Engineer: The target is the B3 domain-containing transcription factor LEC2, from rosids: MSTFDNKKLRVLCEKELKNSDVGSLGRIVLPKRDAEANLPKLSDKEGIVVQMRDVFSMQSWSFKYKFWSNNKSRMYVLENTGEFVKQNGAEIGDFLTIYEDESKNLYFAMNGNSGLEHHHHHH

The starting nanobody, numbered sequentially along the chain, is: QVQLAESGGGLVQPGGSLRLSCSASGGFDRLLTMGWYRQAPGKQRELVASIMLVLGSSTNYADSVKGRFTISRDNVEKRVYLEMNNLKPEDTAVYYCNAKRARSQYWGQGTQVTVSS

Structure prediction before any mutation:
């Protein structure tokens, strides 16, 4: 039985985490260009629940994906991220990348900053 | 910044074997794939083999090397290997390590493989 598989993943969104994303607010702000180009279109402020699987652990997580309006602009967020940030030990400078496969299943990678060792080189 | 270093190239006779190695530093844990491309004189660079570093370990091979070449990874040593068996003169090329992360990709400097009687 062949187990070799060539999964194709498309990057939908890439976010370098900022202080507010890892704090107590319980939400991660997504880049507007990525969200509008690649994520499901949102027609109202209630948003939708999205499920994403960790590419490393295969653990599934659910988030509320929604937008906040301010004047003529939208800000896209994942909410209910507190436990996710805590369990993954997410820190400022880490990257959250969202992918989809050919079947439109969603995945994410929350890499510990491989450049954490860069802090040692910076002094 | 991901830095790639290849080793293991050389001169072998037809039917011989070589093992290429590529080490990755400065970001191995954030890579989606690693793999090998090759470029023979006068030809375009072509995929030889790739391995997924996430979602299991699925592999992809060029048809011309299936059954002869095997790609594998070592996450502890942060390396990828290409075992090349039953080498043929048409396998002669510079072999380049490649790595992809999100929207970026990275290349090694290349290692020469020459298969000649």
């Amino acid at each position: 039985m062949s187990t070799f598989d060539n999964k194709k993943l498309r990057v939908l969104c890439e976010k370098e985490l900022k202080n507010s994303d890892v704090g107590s607010l319980g939400r991660i702000v997504l880049p507007k260009r990525d969200a509008e180009a690649n994520l499901p279109k949102l027609s109202d402020k209630e948003g939708i629940v999205v499920q994403m699987r960790d590419v490393f652990s295969m653990q599934s997580w659910s988030f509320k994906y929604k937008f906040w309006s301010n004047n003529k602009s939208r800000m896209y967020v994942l909410e209910n991220t507190g436990e996710f940030v805590k369990q993954n030990g997410a820190e400022i400078g880490d990257f959250l990348t969202i992918y989809e496969d050919e079947s439109k299943n969603l995945y994410f990678a929350m890499n510990g900053n491989s450049g954490l060792e860069h802090h040692h080189h910076h002094h | 910044q991901v830095q790639l270093a290849e080793s293991g190239g050389g001169l072998v006779q037809p039917g011989g074997s070589l093992r290429l190695s590529c080490s990755a530093s400065g970001g191995f844990d954030r890579l989606l794939t690693m793999g090998w491309y090759r470029q023979a004189p006068g030809k375009q660079r072509e995929l030889v083999a790739s391995i997924m570093l996430v979602l299991g370990s699925s592999t992809n091979y060029a048809d011309s090397v299936k059954g002869r070449f095997t790609i594998s990874r070592d996450n502890v040593e942060k390396r990828v290997y290409l075992e090349m068996n039953n080498l043929k003169p048409e396998d002669t090329a510079v072999y380049y390590c490649n790595a992809k992360r999100a929207r970026s990709q990275y290349w090694g400097q290349g290692t020469q493989v020459t298969v000649s009687s």

Analyst: All structures and binding effects here are computed, so experiments might show something different.

Engineer: What does L55F+R103Y do to the nanobody?

Analyst: Predicted binding is weaker than for the starting design, which is our baseline. The variant puts aromatic rings in two binding loops, CDR2 and CDR3, and removes a positive charge. Neither design has a reliable placement on the target, so contacts can't explain the difference or tell the replacements apart.

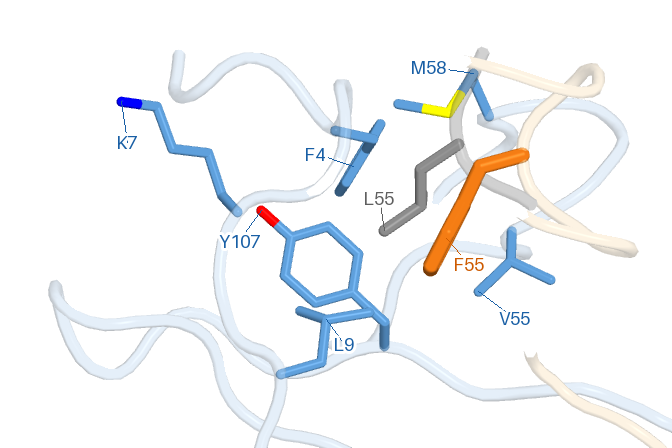
L55F is shown with target F4, L9, V55 and Y107, with the old side chain in gray, the new one in orange and target residues in blue. Each close-up shows one of several predicted models, with close polar atoms joined by dashes; a bond that most other predictions lack is treated as absent in the text.

Engineer: How about A102L, in CDR3?

Analyst: Predicted affinity decreases. Leucine is larger than alanine and needs more room. The added bulk may be unwelcome here, but the binding geometry is too uncertain to identify a clash.

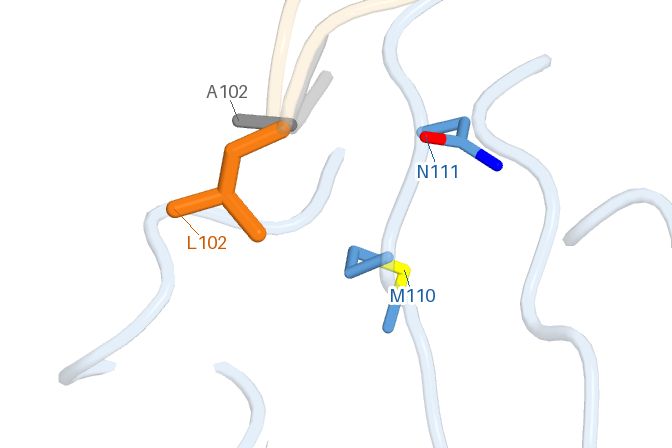
A102L appears with target M110 and N111, the old binder overlaid on the new pose.

Engineer: And G27L+L55V?

Analyst: This pair has lower predicted affinity than the baseline. CDR1 exchanges a flexible glycine for a hydrophobic side chain, while position 55 in CDR2 becomes shorter. Either could be responsible, and no dependable pose emerges to settle it.

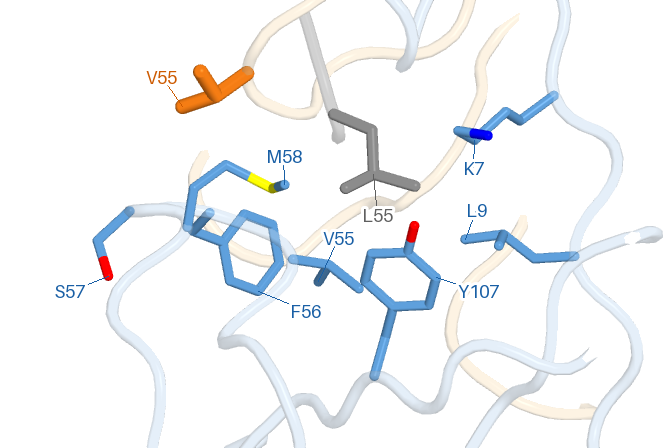
This view of L55V includes target L9, V55, F56 and M58.

Engineer: What happens with L32D+M52V?

Analyst: Predicted binding is weaker. A hydrophobic CDR1 residue becomes acidic, and a flexible CDR2 methionine becomes a short, branched valine. Aspartate is costly to bury without a polar partner, though I can't tell whether it is buried here or which replacement matters.

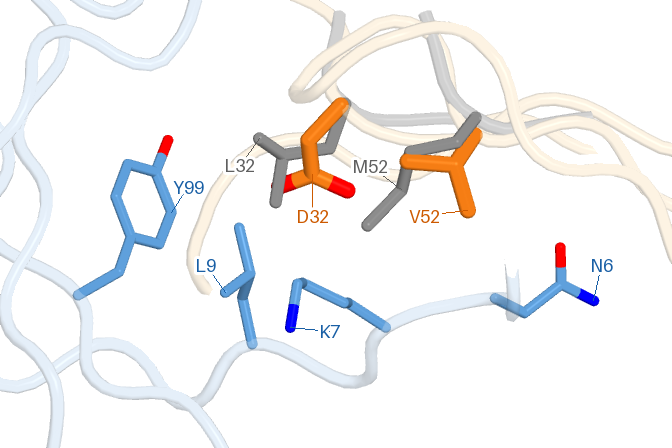
L32D and M52V are drawn with target N6, K7, L9 and Y99.

Engineer: What about L55Y+R103W?

Analyst: Predicted affinity falls below the baseline. Both loops gain large rings that can also form hydrogen bonds. Such rings can cover a broad surface when they fit, but the nanobody still has no well-defined site on the target.

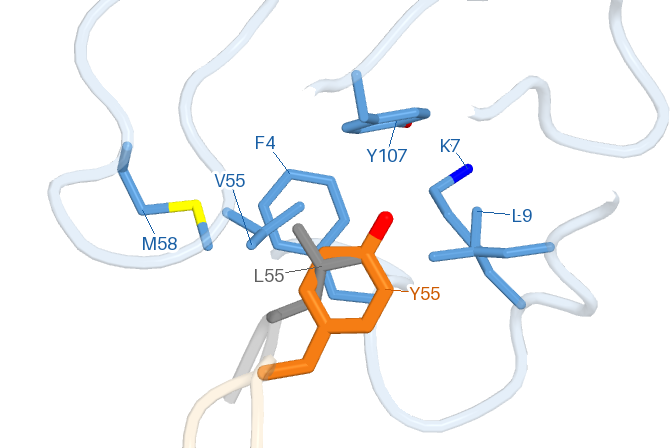
L55Y is pictured with target F4, L9, M58 and Y107.

Engineer: What does L55F do alone?

Analyst: Predicted affinity is essentially unchanged, so the baseline stays. Phenylalanine preserves leucine's hydrophobic character, which may be why it is tolerated. The pose remains unresolved.

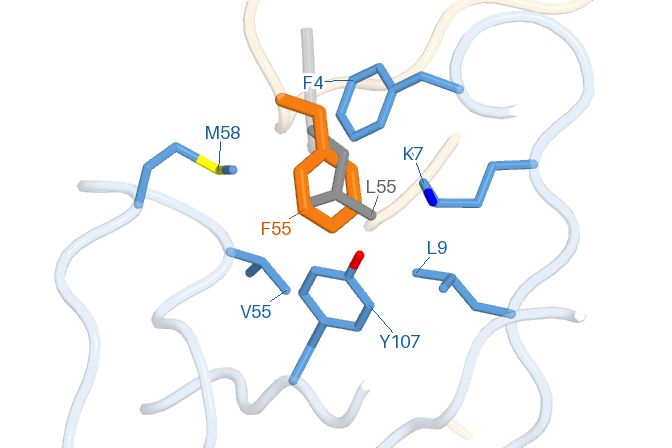
The close-up shows L55F alongside target K7, L9, V55 and M58.

Engineer: And R103Y alone?

Analyst: It lowers predicted affinity. Since L55F is about neutral by itself, R103Y is the likelier cause of their combined loss. Tyrosine can hydrogen-bond but cannot form arginine's salt bridges, although no particular lost partner can be identified.

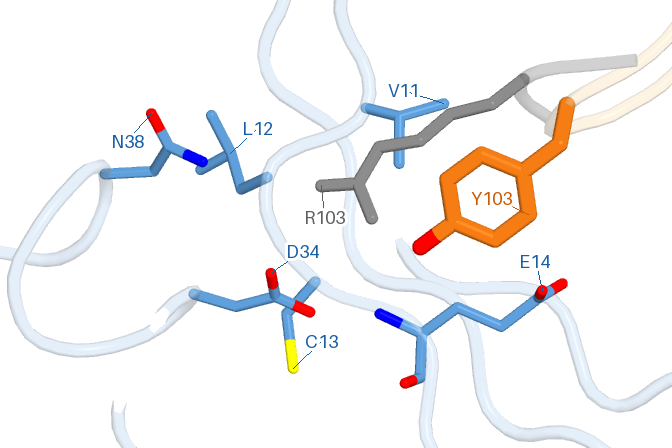
R103Y is shown with target V11, E14, D34 and N38.

Engineer: How does L55G fare?

Analyst: Predicted binding is weaker. Glycine removes the side chain and gives CDR2 more freedom to move. With no trustworthy contacts to compare, the cost could come from lost hydrophobic surface or from a looser loop.

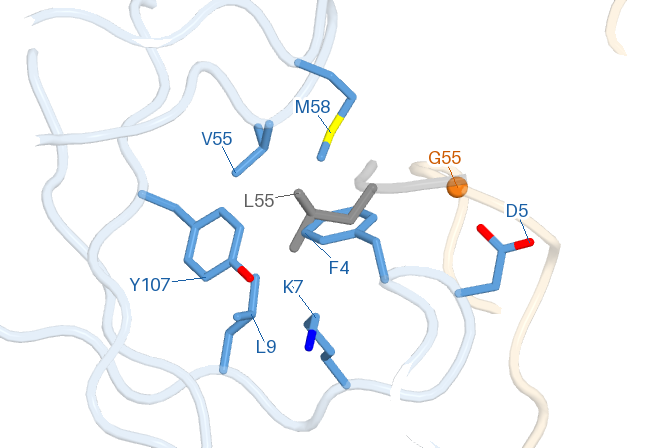
Target F4, K7, L9 and Y107 accompany this view of L55G.

Engineer: What about Q105E, toward the end of CDR3?

Analyst: There is little change in predicted affinity, and the replacement isn't kept. Glutamate has nearly the shape of glutamine but carries a negative charge. That charge seems to matter little here, and the nanobody's placement is still uncertain.

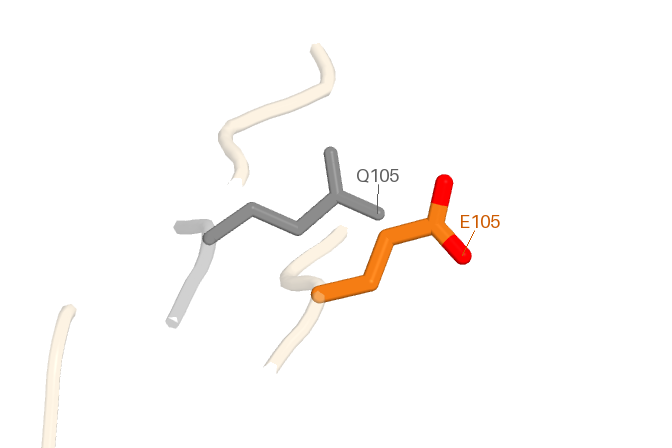
Q105E is shown with no target residue near enough to draw.

Engineer: Suppose CDR2 takes a charge, with L55K?

Analyst: Predicted affinity decreases. Lysine has a long hydrocarbon stem, but its charged tip needs water or a polar partner. The result would fit a preference for a nonpolar residue at 55, though there is no firm pose to support that.

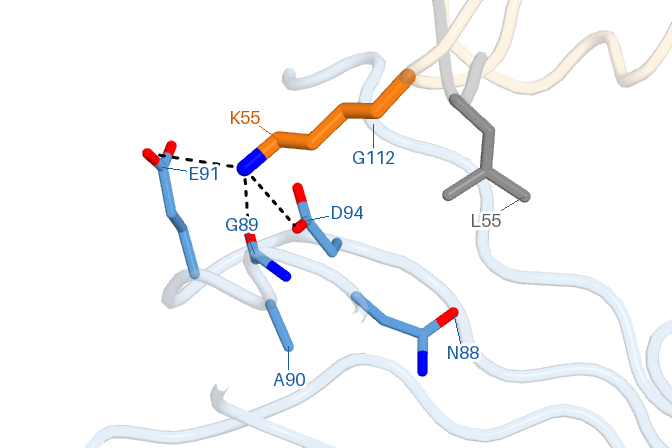
L55K appears with target N88, E91 and D94, the old binder superposed on the new pose.

Engineer: What does R103F give?

Analyst: Weaker predicted binding than the baseline. Phenylalanine lacks tyrosine's hydroxyl, so that group alone is unlikely to explain the R103Y result. Both lose arginine's charge and flexibility, but the contacts are too uncertain to say which matters.

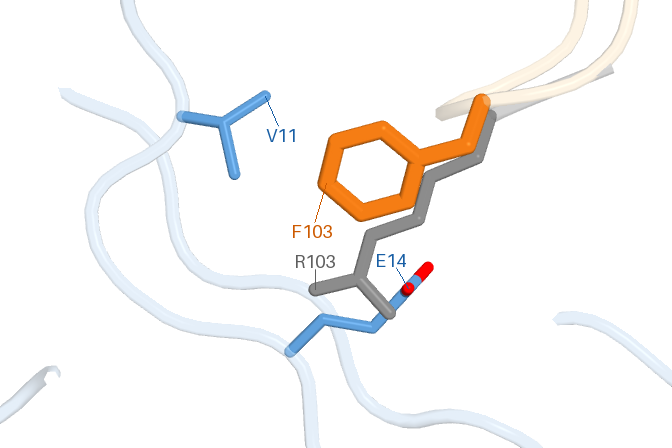
R103F is drawn with target V11 and E14, with the old binder aligned to the new pose.

Engineer: And S58L+R103Y?

Analyst: Predicted affinity is lower. The variant swaps a small polar CDR2 residue for a hydrophobic one, and the pose stays unsettled. R103Y is already unfavorable alone, so this says little about S58L except that it doesn't make up the loss.

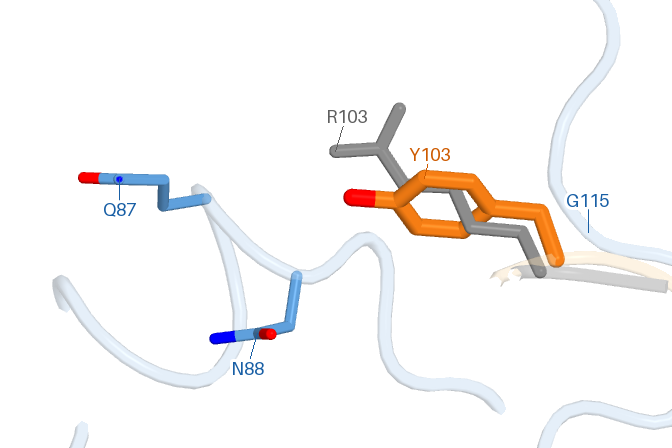
R103Y is seen with target Q87, N88 and G115, the old binder placed over the new pose.

Engineer: How does L55Y do by itself?

Analyst: Predicted binding is weaker. Tyrosine differs from the tolerated phenylalanine only by a hydroxyl, so extra polarity or length may be the problem. That inference rests on the outcomes, since the geometry is still unreliable.

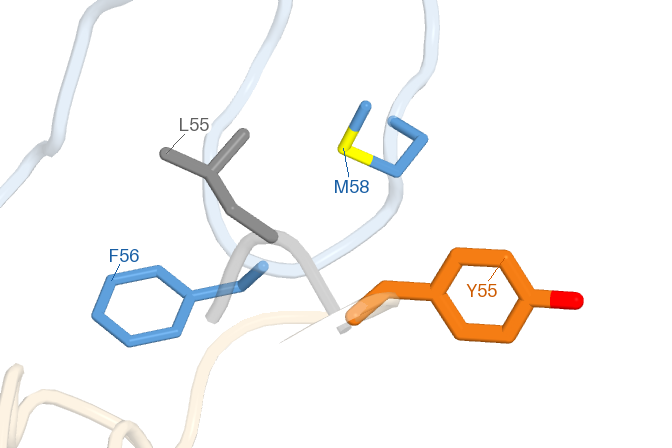
L55Y is shown with target F56 and M58, the old binder overlaid on the new pose.

Engineer: What about M52G+A102R?

Analyst: Together they decrease predicted affinity. CDR2 loses a hydrophobic side chain, and CDR3 gains a long, charged one. As with A102L, position 102 grows, but M52G could equally be the cause, and no credible interface helps decide.

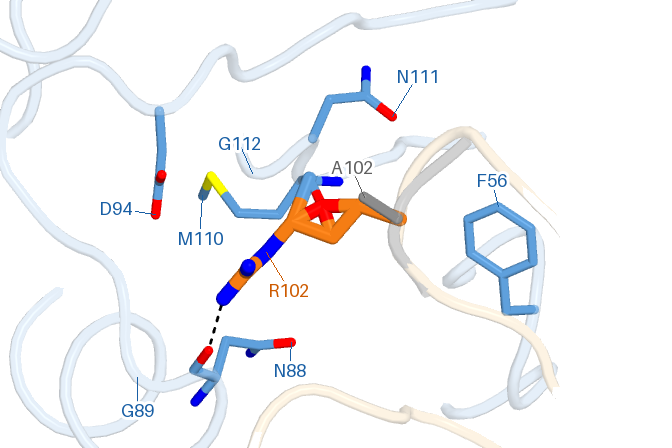
A102R appears with target F56, D94, M110 and N111, the old binder superposed on the new pose.

Engineer: And R103W on its own?

Analyst: Predicted affinity is lower, again without a clear pose. Tyrosine, phenylalanine and tryptophan all fall short of arginine at 103, which suggests that aromatic bulk can't replace what it offers.

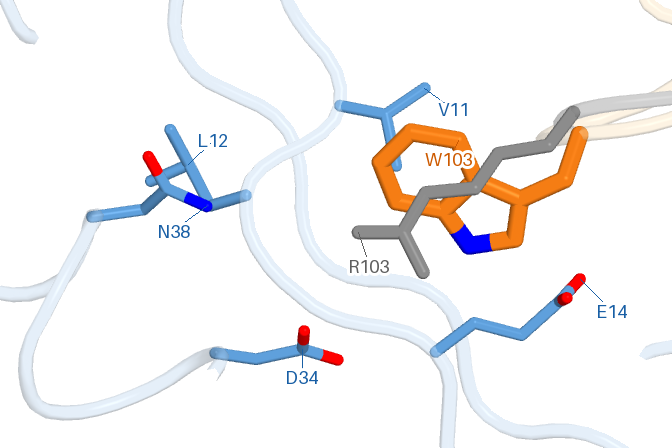
This close-up of R103W includes target V11, E14, D34 and N38.

Engineer: What happens with L32V, in CDR1?

Analyst: Predicted binding is far stronger, and this variant becomes the baseline. With L32 the nanobody has no reliable placement. Now it has a defined pose, with its V32 resting against Y99 on a strand of the target.

Valine is still hydrophobic, but it is shorter than leucine and branches closer to the backbone. It may fit the tyrosine ring more neatly or help set the shape of CDR1. A nonpolar contact would also fit the loss with L32D+M52V, although that pair doesn't isolate the aspartate.

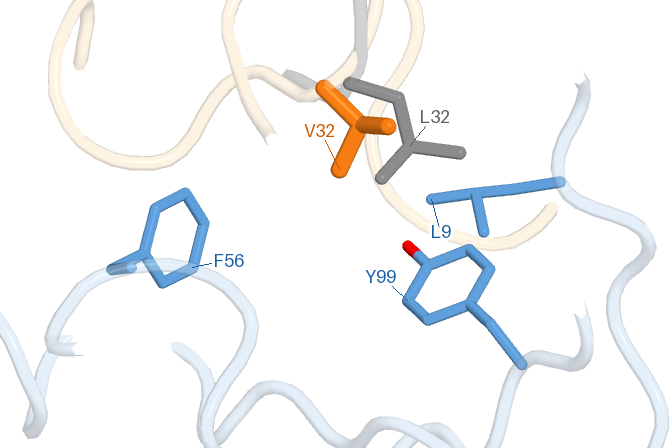
L32V is pictured with target L9, F56 and Y99.

Engineer: With V32 in place, what does M52L+K100E do?

Analyst: Predicted affinity increases, and both replacements join the baseline. In CDR2, the nanobody's M52 lies against target L9, whereas L52 lies against target K8, whose hydrocarbon stem can suit a leucine. In CDR3, K100 has no consistent partner, but E100 forms a salt bridge with target K7.

The pose also moves, and the nanobody's framework residue N60 gains a hydrogen bond to the backbone of target N6. An acid plausibly complements this lysine-bearing target loop better than another lysine does. Still, the replacements arrive together, so neither can take the credit alone.

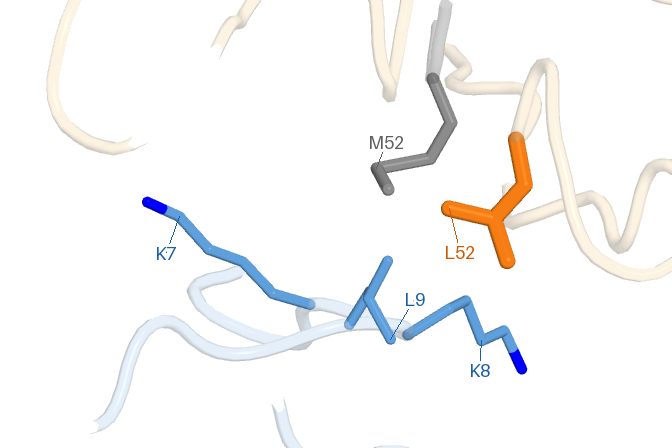
M52L is shown with target K7, K8 and L9.

Engineer: What does A102G do on that baseline?

Analyst: Predicted binding is stronger, so G102 is kept. The nanobody's A102 touches target T97 and makes a backbone hydrogen bond to target Y99. Glycine gives up the T97 contact but preserves the hydrogen bond. Elsewhere, the nanobody's S58 now meets target K8, and its R103 gains a backbone hydrogen bond to target E14.

Losing the methyl group may let CDR3 settle into a better shape against the target strands. That agrees with the losses for A102L and M52G+A102R, though both come from the starting design and the latter also changes position 52.

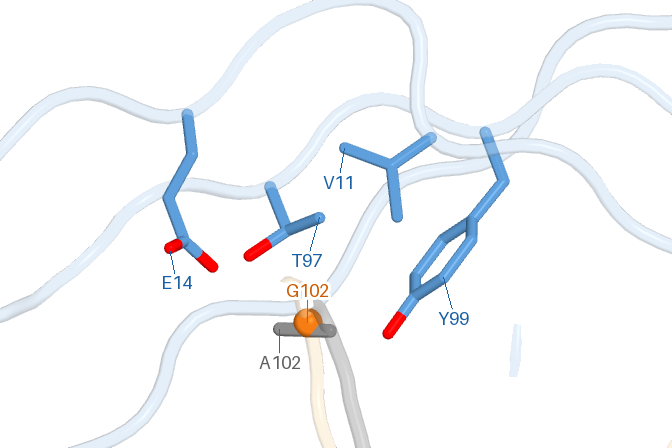
A102G is drawn with target V11, E14, T97 and Y99.

Engineer: Which design comes out best overall?

Analyst: The one carrying L32V+M52L+K100E+A102G. Its predicted binding is far stronger than the starting design's, and its interface is modelled with confidence. Its sequence is: QVQLAESGGGLVQPGGSLRLSCSASGGFDRLVTMGWYRQAPGKQRELVASILLVLGSSTNYADSVKGRFTISRDNVEKRVYLEMNNLKPEDTAVYYCNAERGRSQYWGQGTQVTVSS

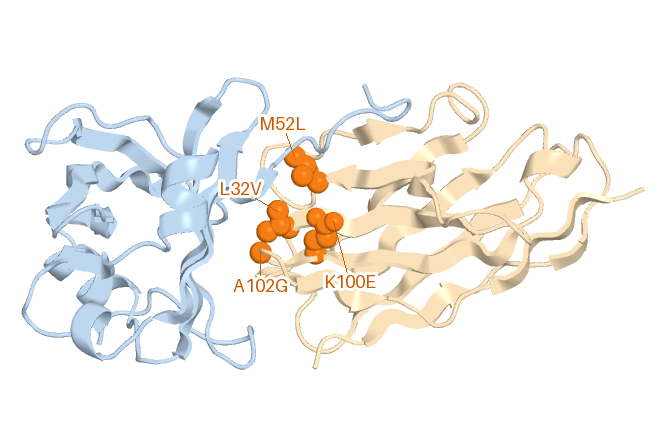
The whole final complex is shown with the target in pale blue, the binder in pale orange and the side chains that differ from the start as orange spheres.

Engineer: So what does this target want from a binder?

Analyst: The predictions favor compact hydrophobic residues on its nonpolar surface, with matching charges nearby. In CDR1, that means valine at 32 against target Y99, the replacement with the largest predicted gain. The nanobody's R30 adds packing against target F56 and hydrogen bonds to target N111 and the backbone of M110.

CDR2 supplies much of the hydrophobic contact. Its L52 lies against target K8 and L9, its V54 against target V55 and F56, and its L55 against target L9, V55, M58 and Y107. Those largely nonpolar neighbors may explain why leucine or phenylalanine is preferred at 55. The nanobody's S58 and N60 both touch target K8, and N60 also hydrogen-bonds to the backbone of target N6.

In CDR3, the favored arrangement has glutamate at 100 pairing with target K7, R101 against target N111, and glycine at 102 bonding through its backbone to target Y99. The nanobody's R103 lies along target V11 and E14, makes a backbone hydrogen bond to E14, and forms a salt bridge with D34 on a target helix. No aromatic residue could make that salt bridge, a plausible reason for the losses at 103.

The predictions argue against aromatic rings at 103, added bulk at 102, and glycine, lysine or tyrosine at 55. Those cautions come from variants with uncertain poses, so the trends are firmer than their structural explanations.